# A nanobody against a RelE/ParE family toxin

The target is a bacterial type II toxin-antitoxin system RelE/ParE family toxin.

Target sequence: MYKVPASQADKIVRILARLNEAMTVQDMALPGYKLHPLKGNLAGCWSVTVSGNWRIIFRFEMGMAYDVDLIDYH

Starting nanobody, numbered sequentially along the chain: QVQLQESGGGLVQAGGSLRLSCAASGRTSGIKDYAWFRQTPGKEREFVAAIGASGNVRLYADSVKGRLTISRGNAKNTVSLQMNVLKPDDTAVYYCAAFEFVGGKVLEYWGQGTQVTVSS

Folding the sequences together gives this model.
């Protein structure tokens, strides 16, 4: 169980704001975000890097992000 | 330029529910995200949940998933946190926050906090 201190939340809120405004998944293809599709049981999801081991994963259809989740890949 | 006022905190028994509310006033048109954070004495303030300004995209910390729900309120410029199945570990001061992004920098606005106490 990993906690996110407020001092490290900047990237989360930036990514969320961008995701909220995105019209296509490619709008998330910014430098450092490492946007890529996921495989296996998460097929259909996309991943962007927050920092370190933190990722935000999401599905994207019809101009909207959904099933947005913050994950720690440790 | 943005003021945030939390309400709805209080004392509740474990398993109970509370609904926190945050009213934003001032120049709110530039706000891109609202969020809730919480803090216990002696520890850093930690992320709880965030919501995009339009209300469509939401994000939660692992420790609160399935129990807490962030939403935009029916009243303009409000954000709510519905808190269900509360645990003693949820005891904290809860802070509402709002964020703008200007020239690559984050501008943060914070409320004064509301106490939530969950007794066992």
């Amino acid at each position: 169980m990993y906690k996110v201190p407020a001092s490290q939340a900047d990237k989360i809120v930036r990514i969320l704001a961008r995701l909220n405004e995105a019209m296509t998944v490619q709008d998330m293809a910014l430098p450092g975000y490492k946007l890529h599709p996921l495989k296996g049981n998460l097929a259909g999801c996309w991943s962007v890097t927050v920092s370190g081991n933190w990722r935000i994963i999401f599905r994207f259809e019809m101009g909207m992000a959904y099933d947005v989740d913050l994950i720690d890949y440790h | 330029q943005v003021q945030l006022q939390e309400s709805g905190g209080g004392l509740v028994q474990a398993g109970g529910s509370l609904r926190l509310s945050c009213a934003a006033s001032g120049r709110t048109s530039g706000i891109k995200d609202y969020a809730w954070f919480r803090q216990t004495p002696g520890k850093e303030r930690e992320f709880v949940a965030a919501i995009g300004a339009s209300g469509n995209v939401r994000l939660y910390a692992d420790s609160v998933k399935g129990r807490l729900t962030i939403s935009r309120g029916n009243a303009k410029n409000t954000v709510s946190l519905q808190m269900n199945v509360l645990k003693p570990d949820d005891t904290a001061v809860y802070y509402c926050a709002a964020f703008e992004f200007v020239g690559g920098k984050v501008l943060e606005y914070w409320g004064q906090g509301t106490q939530v106490t969950v007794s066992s």

All structures and binding outcomes here are computational predictions, and none comes from an experiment.

## The three CDR loops

Q: Is p.Val57Ile predicted to weaken or strengthen binding to the target?

A: Neither; predicted binding is about steady, and the starting design remains the incumbent, the best design so far. In CDR2, valine and the slightly longer isoleucine both rest against the target's Leu16, Leu19, Asn20 and Val68, so the extra carbon finds no new partner. Elsewhere, binder Phe47 gains contact with target Leu70, while binder Asp33 loses its hydrogen bond to target Ala17 and binder Glu44 leaves target Pro5.

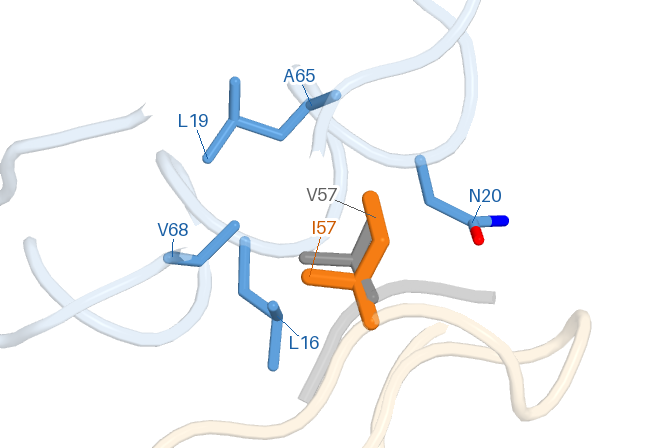
The p.Val57Ile site beside target Leu16, Leu19, Asn20 and Val68, with the old side chain gray, the new one orange and target residues blue. Only one of the repeated predictions is pictured each time, with dashes for its possible hydrogen bonds; the description keeps to bonds found in a majority of the models.

Q: Where does p.Asp33Glu + p.Gly104Asp stand relative to the incumbent in predicted binding?

A: Ahead, and it becomes the incumbent. In CDR1, Glu33 does what aspartate did, lying against target Val13, Leu16 and Ala17 and hydrogen bonding to the Ala17 backbone. In CDR3, Asp104 keeps glycine's backbone hydrogen bond to target Arg14. An acid might suit that positive neighbor, although no salt bridge appears.

The contact changes lie elsewhere: binder Phe47, Phe99 and Val106 pick up target Leu70, Ala9 and Arg14 respectively, while binder Glu44 and Val57 lose target Pro5 and Leu19. Neither mutation can be credited alone.

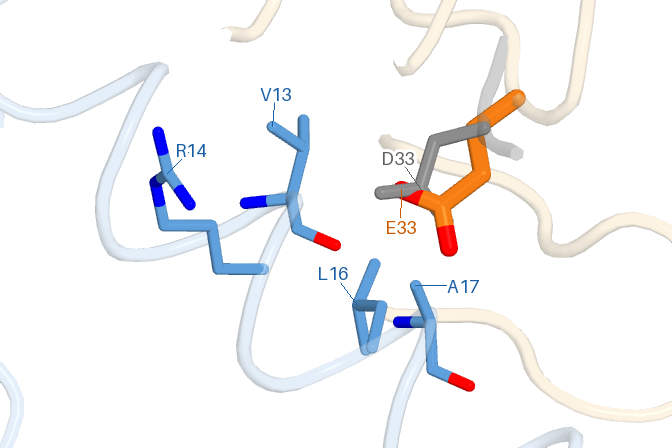
The p.Asp33Glu site with target Val13, Arg14, Leu16 and Ala17.

Q: Is p.Glu33Leu bad news for predicted binding?

A: Yes, it suffers badly. Leucine still touches target Val13 and Leu16, but its hydrocarbon side chain cannot hydrogen bond, and both the bond and the packing with Ala17 disappear. Farther off, binder Phe37 loses its packing on target Ala6, binder Arg45 loses its backbone hydrogen bond to that residue, and binder Glu108 approaches the like-charged target Asp10. The acid may help seat the whole binder, even though its neighbors on the target helix are nonpolar.

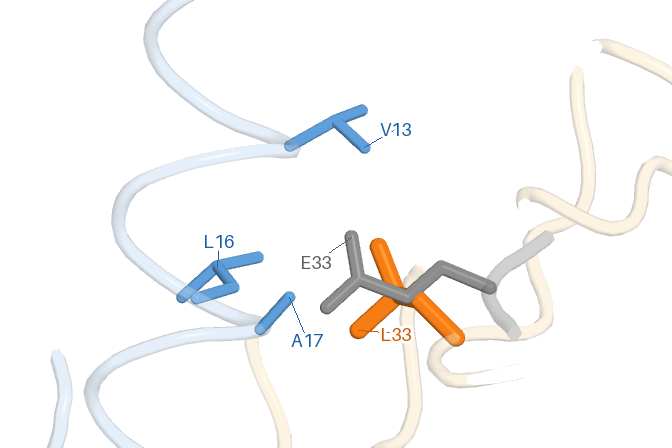
The p.Glu33Leu site with target Val13, Leu16 and Ala17.

Q: What is p.Val106Pro expected to do to binding?

A: It weakens predicted binding greatly. This CDR3 valine lies against target Arg14, whereas proline meets Asp10 instead. Proline restricts the backbone and has no amide hydrogen, so it may distort the loop, but the exchange of contacts alone does not explain so large a fall.

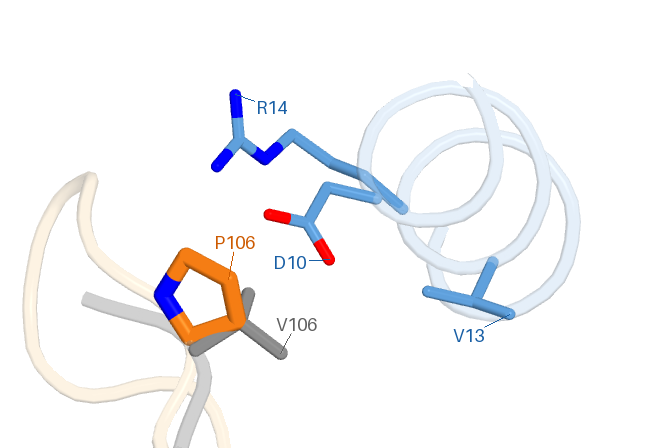
The p.Val106Pro site with target Asp10, Val13 and Arg14.

Q: Up, down or flat: where does predicted binding go after p.Ser54Arg + p.Leu59Asn?

A: Far down, with no reliable model of the complex. Both positions are in CDR2. Ser54 hydrogen bonds to target Asn20, and Leu59 nestles among target Leu16, Ile56, Val68, Asp69 and Leu70. A long arginine could spoil the first arrangement, and a polar asparagine is a poor match for the mostly hydrophobic second. Either or both may be responsible.

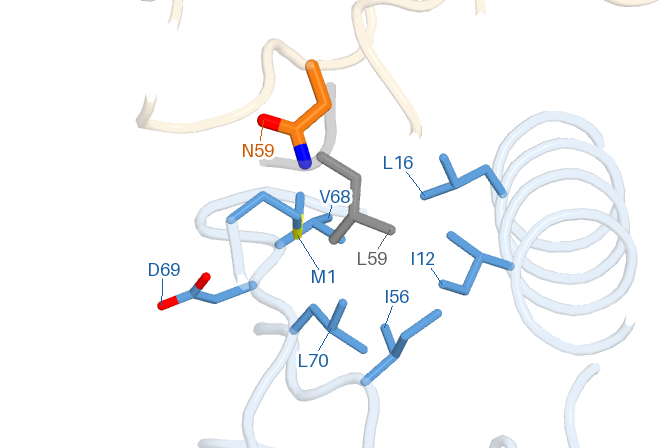
The p.Leu59Asn site with target Leu16, Ile56, Val68, Asp69 and Leu70.

Q: With p.Val57Trp + p.Asp104Trp, would you expect a stronger or weaker binder?

A: Much weaker, by prediction, and its placement on the target is uncertain. In the incumbent, Val57 rests on target Asn20 and the Asp104 backbone bonds to target Arg14. Two bulky indole rings may simply not fit, and one also replaces a negative charge near the arginine. Their effects cannot be separated.

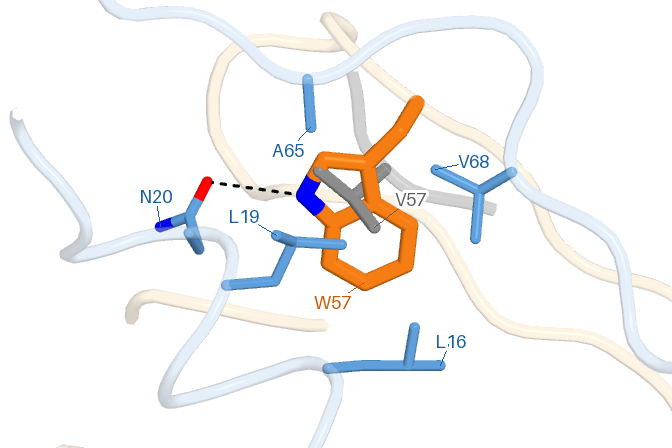
The p.Val57Trp site with target Leu16, Leu19, Asn20 and Val68.

Q: Does p.Glu33Arg weaken or strengthen modelled binding?

A: It weakens it sharply, leaving no dependable structure to inspect. Arginine reverses the charge and lengthens the side chain that sits against target Val13, Leu16 and Ala17. Taken with the leucine mutant, this suggests that position 33 prefers an acid to either a hydrophobic or a basic residue.

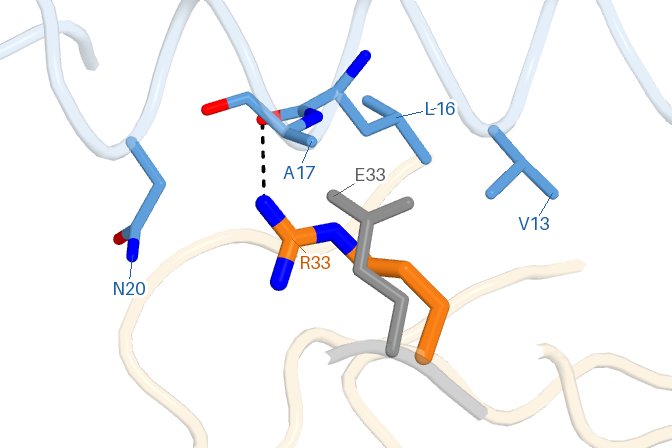
The p.Glu33Arg site with target Val13, Leu16, Ala17 and Asn20.

Q: Where does the prediction place p.Glu33Leu + p.Asp104Trp relative to the incumbent?

A: Far behind, again without a trustworthy bound structure. The mutant removes two binder acids, one beside target Ala17 and one beside target Arg14. Leu33 was already very costly by itself, so we learn little about Trp104 except that it offers no rescue.

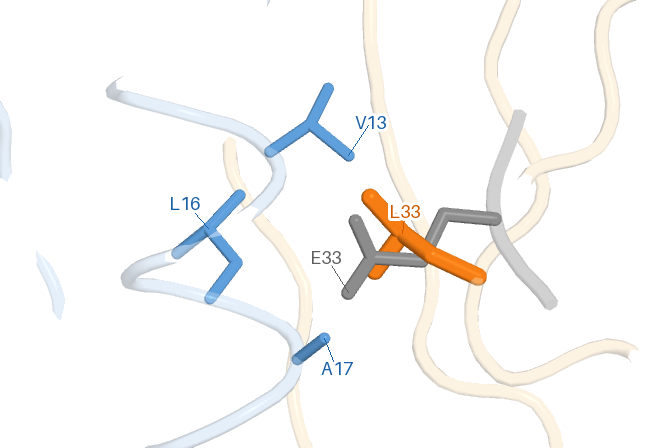
The p.Glu33Leu site in the double mutant, with target Val13, Leu16 and Ala17.

## CDR2 and the target's hydrophobic patch

Q: Should we expect p.Leu59Tyr to be bad news for binding?

A: Yes, predicted binding suffers severely, and the binder cannot be placed with confidence. Leucine fits the patch formed by target Leu16, Ile56, Val68 and Leu70. Tyrosine brings a longer, flat ring and a hydroxyl that needs a polar partner, so size and shape may both count against it.

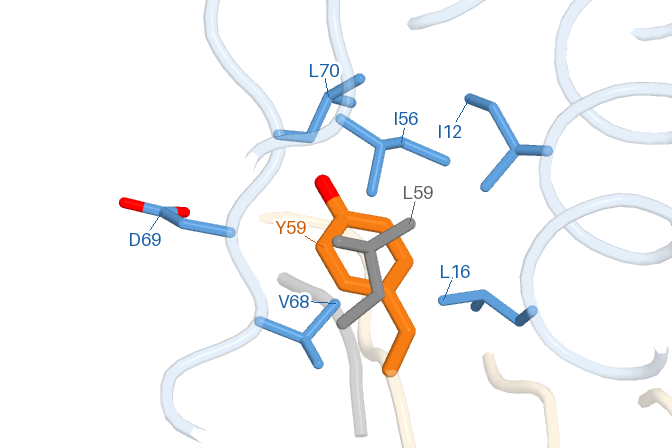
The p.Leu59Tyr site with target Leu16, Ile56, Val68, Asp69 and Leu70.

Q: What does p.Val57Ile do to predicted binding now that Glu33 and Asp104 are present?

A: It strengthens it, and this mutant becomes the incumbent. In this background valine reaches only target Asn20, whereas isoleucine also reaches Leu19 and Val68. Binder Val106 adds contact with target Asp10 as well. The same mutation was neutral in the starting design, where valine already touched all three residues. The extra carbon seems to pay only when there is a gap to fill.

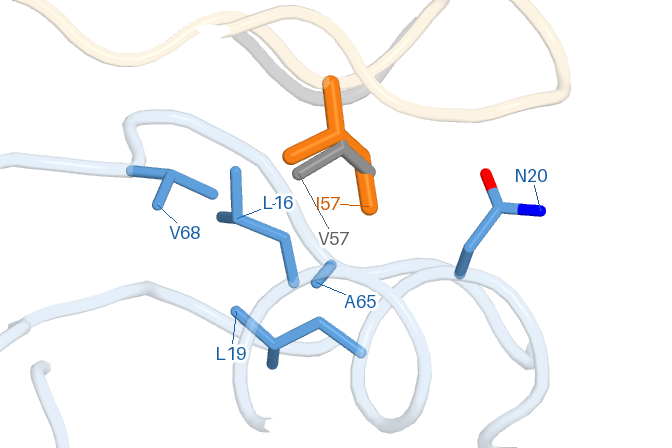
The p.Val57Ile site in the Glu33 and Asp104 background, with target Leu16, Leu19, Asn20 and Val68.

Q: Is modelled binding up, down or flat after p.Ile57Thr?

A: Down, by a wide margin. Threonine forms a hydrogen bond to target Asn20 and still touches Val68, but it gives up packing against Leu19 and Asn20. Binder Arg45 also loses its packing on target Ala6. The new hydrogen bond apparently cannot repay the lost nonpolar contact, perhaps because both partners must shed water to make it.

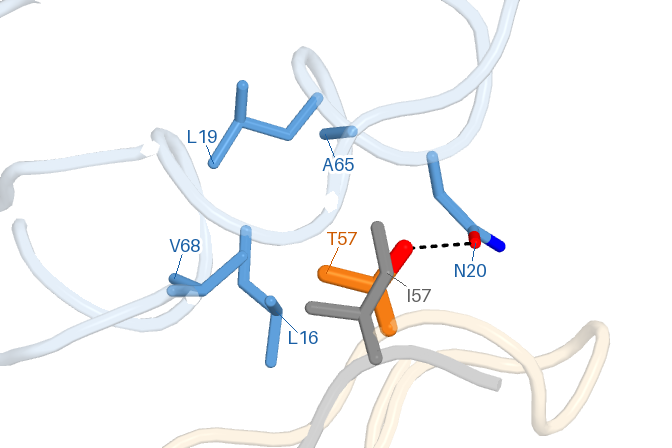
The p.Ile57Thr site with target Leu16, Leu19, Asn20 and Val68.

Q: If we make p.Leu59Ile, is the predicted binder stronger or weaker?

A: Weaker. Isoleucine keeps target Leu16, Val68 and Leu70 but no longer reaches the strand residues Ile56 and Asp69. It has the same atoms as leucine and branches closer to the backbone, so the difference probably comes down to shape.

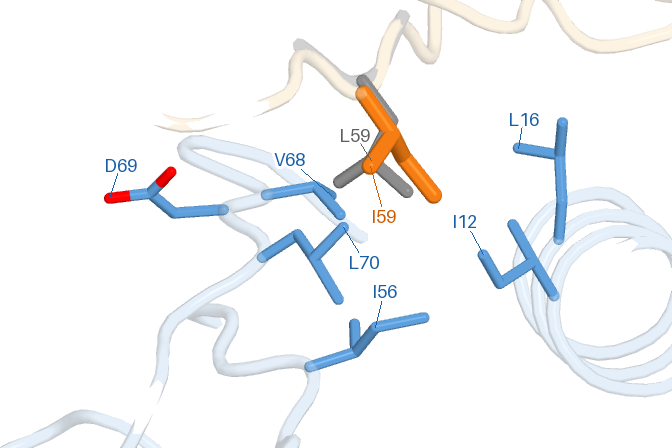
The p.Leu59Ile site with target Leu16, Ile56, Val68, Asp69 and Leu70.

Q: Is p.Leu59Gly expected to weaken or strengthen binding?

A: It weakens predicted binding drastically, and no convincing complex emerges. Glycine has no side chain to cover the target's hydrophobic patch around Leu16 and Leu70, and it may also loosen CDR2. With smaller, larger and differently branched residues all falling behind, leucine looks closely matched to this site.

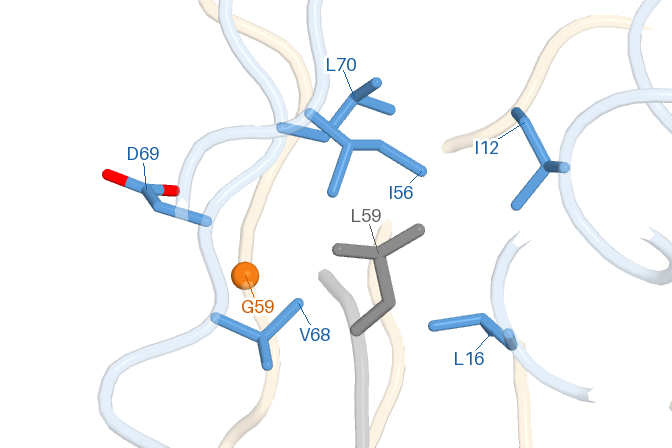
The p.Leu59Gly site with target Leu16, Ile56, Val68, Asp69 and Leu70.

## Along the target helix

Q: Where does p.Gly52Ala + p.Phe101His stand against the incumbent in modelled binding?

A: Ahead, and both mutations are carried forward. In CDR2, Gly52 has no consistent target contact, while alanine just grazes Asn20. In CDR3, Phe101 lies against target Val13, Arg14 and Ala17, while the smaller, more polar histidine only brushes Val13 and Ala17. Binder Glu33 loses its hydrogen bond and packing with target Ala17, and binder Val106 leaves target Asp10.

These mostly lost contacts do not explain the gain, and neither mutation is tested alone. Notice too that the Ala17 hydrogen bond proves dispensable here, so it may not be the reason position 33 favors an acid.

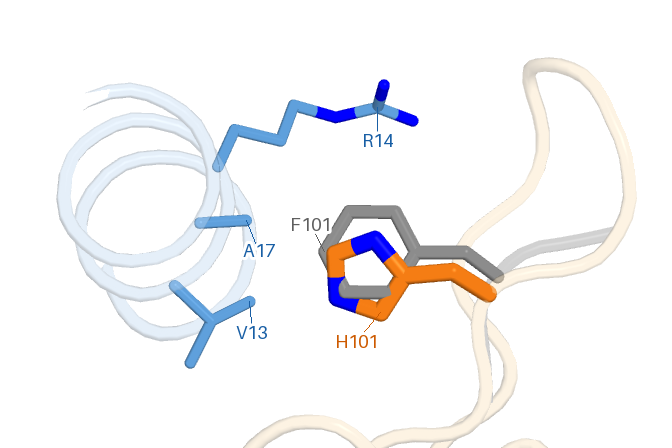
The p.Phe101His site with target Val13, Arg14 and Ala17.

Q: Is p.Asn56Ser + p.His101Val bad news for computed binding?

A: Yes, the predicted loss is large. Binder position 56, in CDR2, only skims target Asn20 before and after, and Val101 touches target Val13 and Ala17 as lightly as histidine did. Binder Ser54, however, loses its hydrogen bond to target Asn20, and that may matter more than the packing that binder Glu33 and Val106 gain on target Leu16 and Asp10. We cannot tell which mutation is responsible.

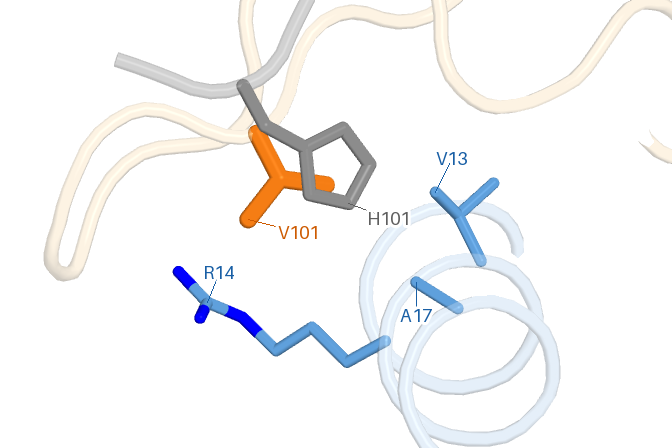
The p.His101Val site with target Val13, Arg14 and Ala17.

Q: What is p.Lys32Tyr + p.Asn56Ser predicted to do to binding?

A: It weakens it. In CDR1, Lys32 forms a salt bridge with target Glu21, whereas the uncharged tyrosine finds no lasting partner. Binder position 56 again stays in faint contact with target Asn20. The lost charge pair is a plausible cause, but Ser56 appears in both this mutant and the previous one and cannot be cleared.

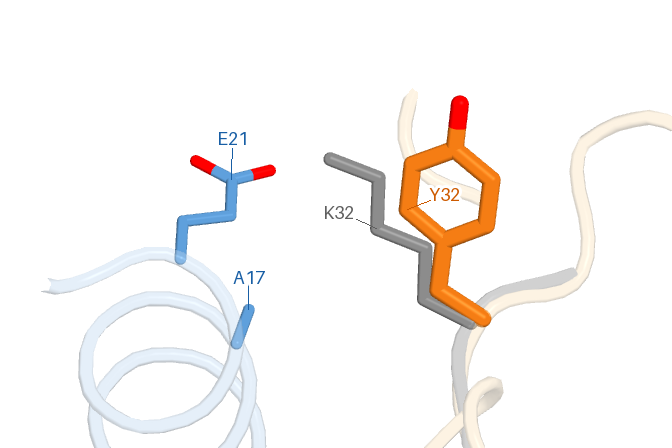
The p.Lys32Tyr site with target Ala17 and Glu21.

Q: After p.Ala52Val, is predicted binding up, down or flat?

A: Up, giving a new incumbent. Alanine scarcely reaches target Asn20, while valine sits against both Asn20 and Leu16. Its two additional carbons probably fill spare room beside the helix, and because this mutation comes alone, the gain can be assigned to it.

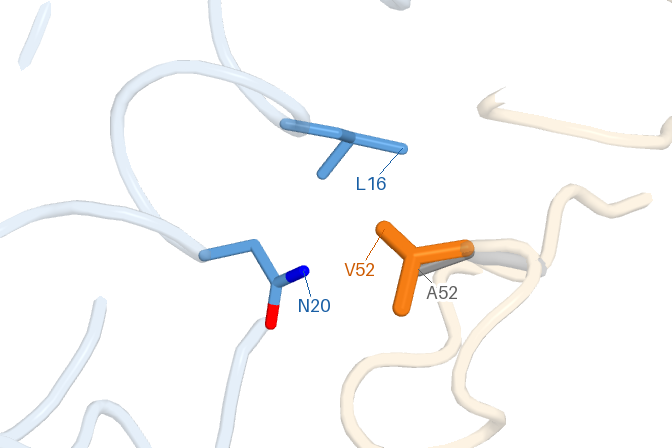
The p.Ala52Val site with target Leu16 and Asn20.

## The resulting complex

The best design overall carries p.Asp33Glu + p.Gly52Val + p.Val57Ile + p.Phe101His + p.Gly104Asp. It is predicted to bind far better than the starting nanobody, and its interface is modelled with confidence.

Final sequence: QVQLQESGGGLVQAGGSLRLSCAASGRTSGIKEYAWFRQTPGKEREFVAAIVASGNIRLYADSVKGRLTISRGNAKNTVSLQMNVLKPDDTAVYYCAAFEHVGDKVLEYWGQGTQVTVSS

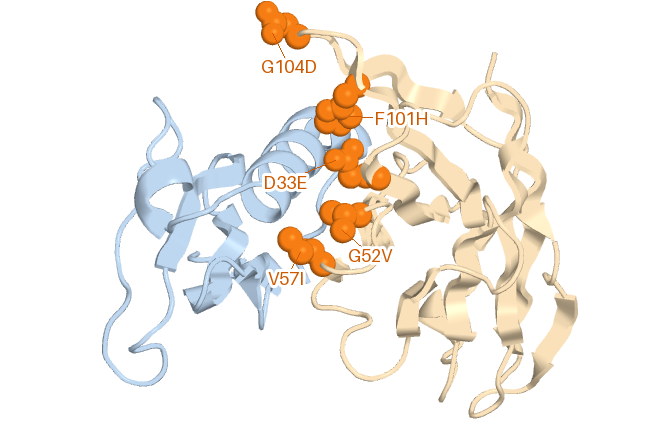
The whole final complex, with the target pale blue, the binder pale orange and side chains that differ from the start as orange spheres.

## What this target wants from a binder

The predictions favor closely fitted aliphatic side chains in CDR2: Val52 against target Leu16 and Asn20, Ile57 against target Leu19, Asn20 and Val68, and Leu59 in the patch of target Leu16, Ile56, Val68 and Leu70. Along the helix, they favor an acid at binder position 33 and valine over proline at 106. The best design also pairs binder Lys32 with target Glu21, binder Ser54 with target Asn20, and the binder Asp104 backbone with target Arg14, though none of these positions is tested alone.

The framework supplies contacts that no mutant probes directly. Binder Arg45 and Phe47 make backbone hydrogen bonds with target Ala6 and Val4, while binder Glu46 and Lys65 form salt bridges with target Lys3 and Asp69. Binder Phe37, joined by Phe99 from CDR3, covers the start of the target helix.

The predictions argue against leucine or arginine at binder position 33, threonine at 57, proline at 106 and every tested replacement for Leu59. Tryptophan at 57 or 104 and serine at 56 appear only in unfavorable pairs and deserve caution. Above all, the models favor filling small gaps with modest nonpolar side chains while keeping the polar residues around them.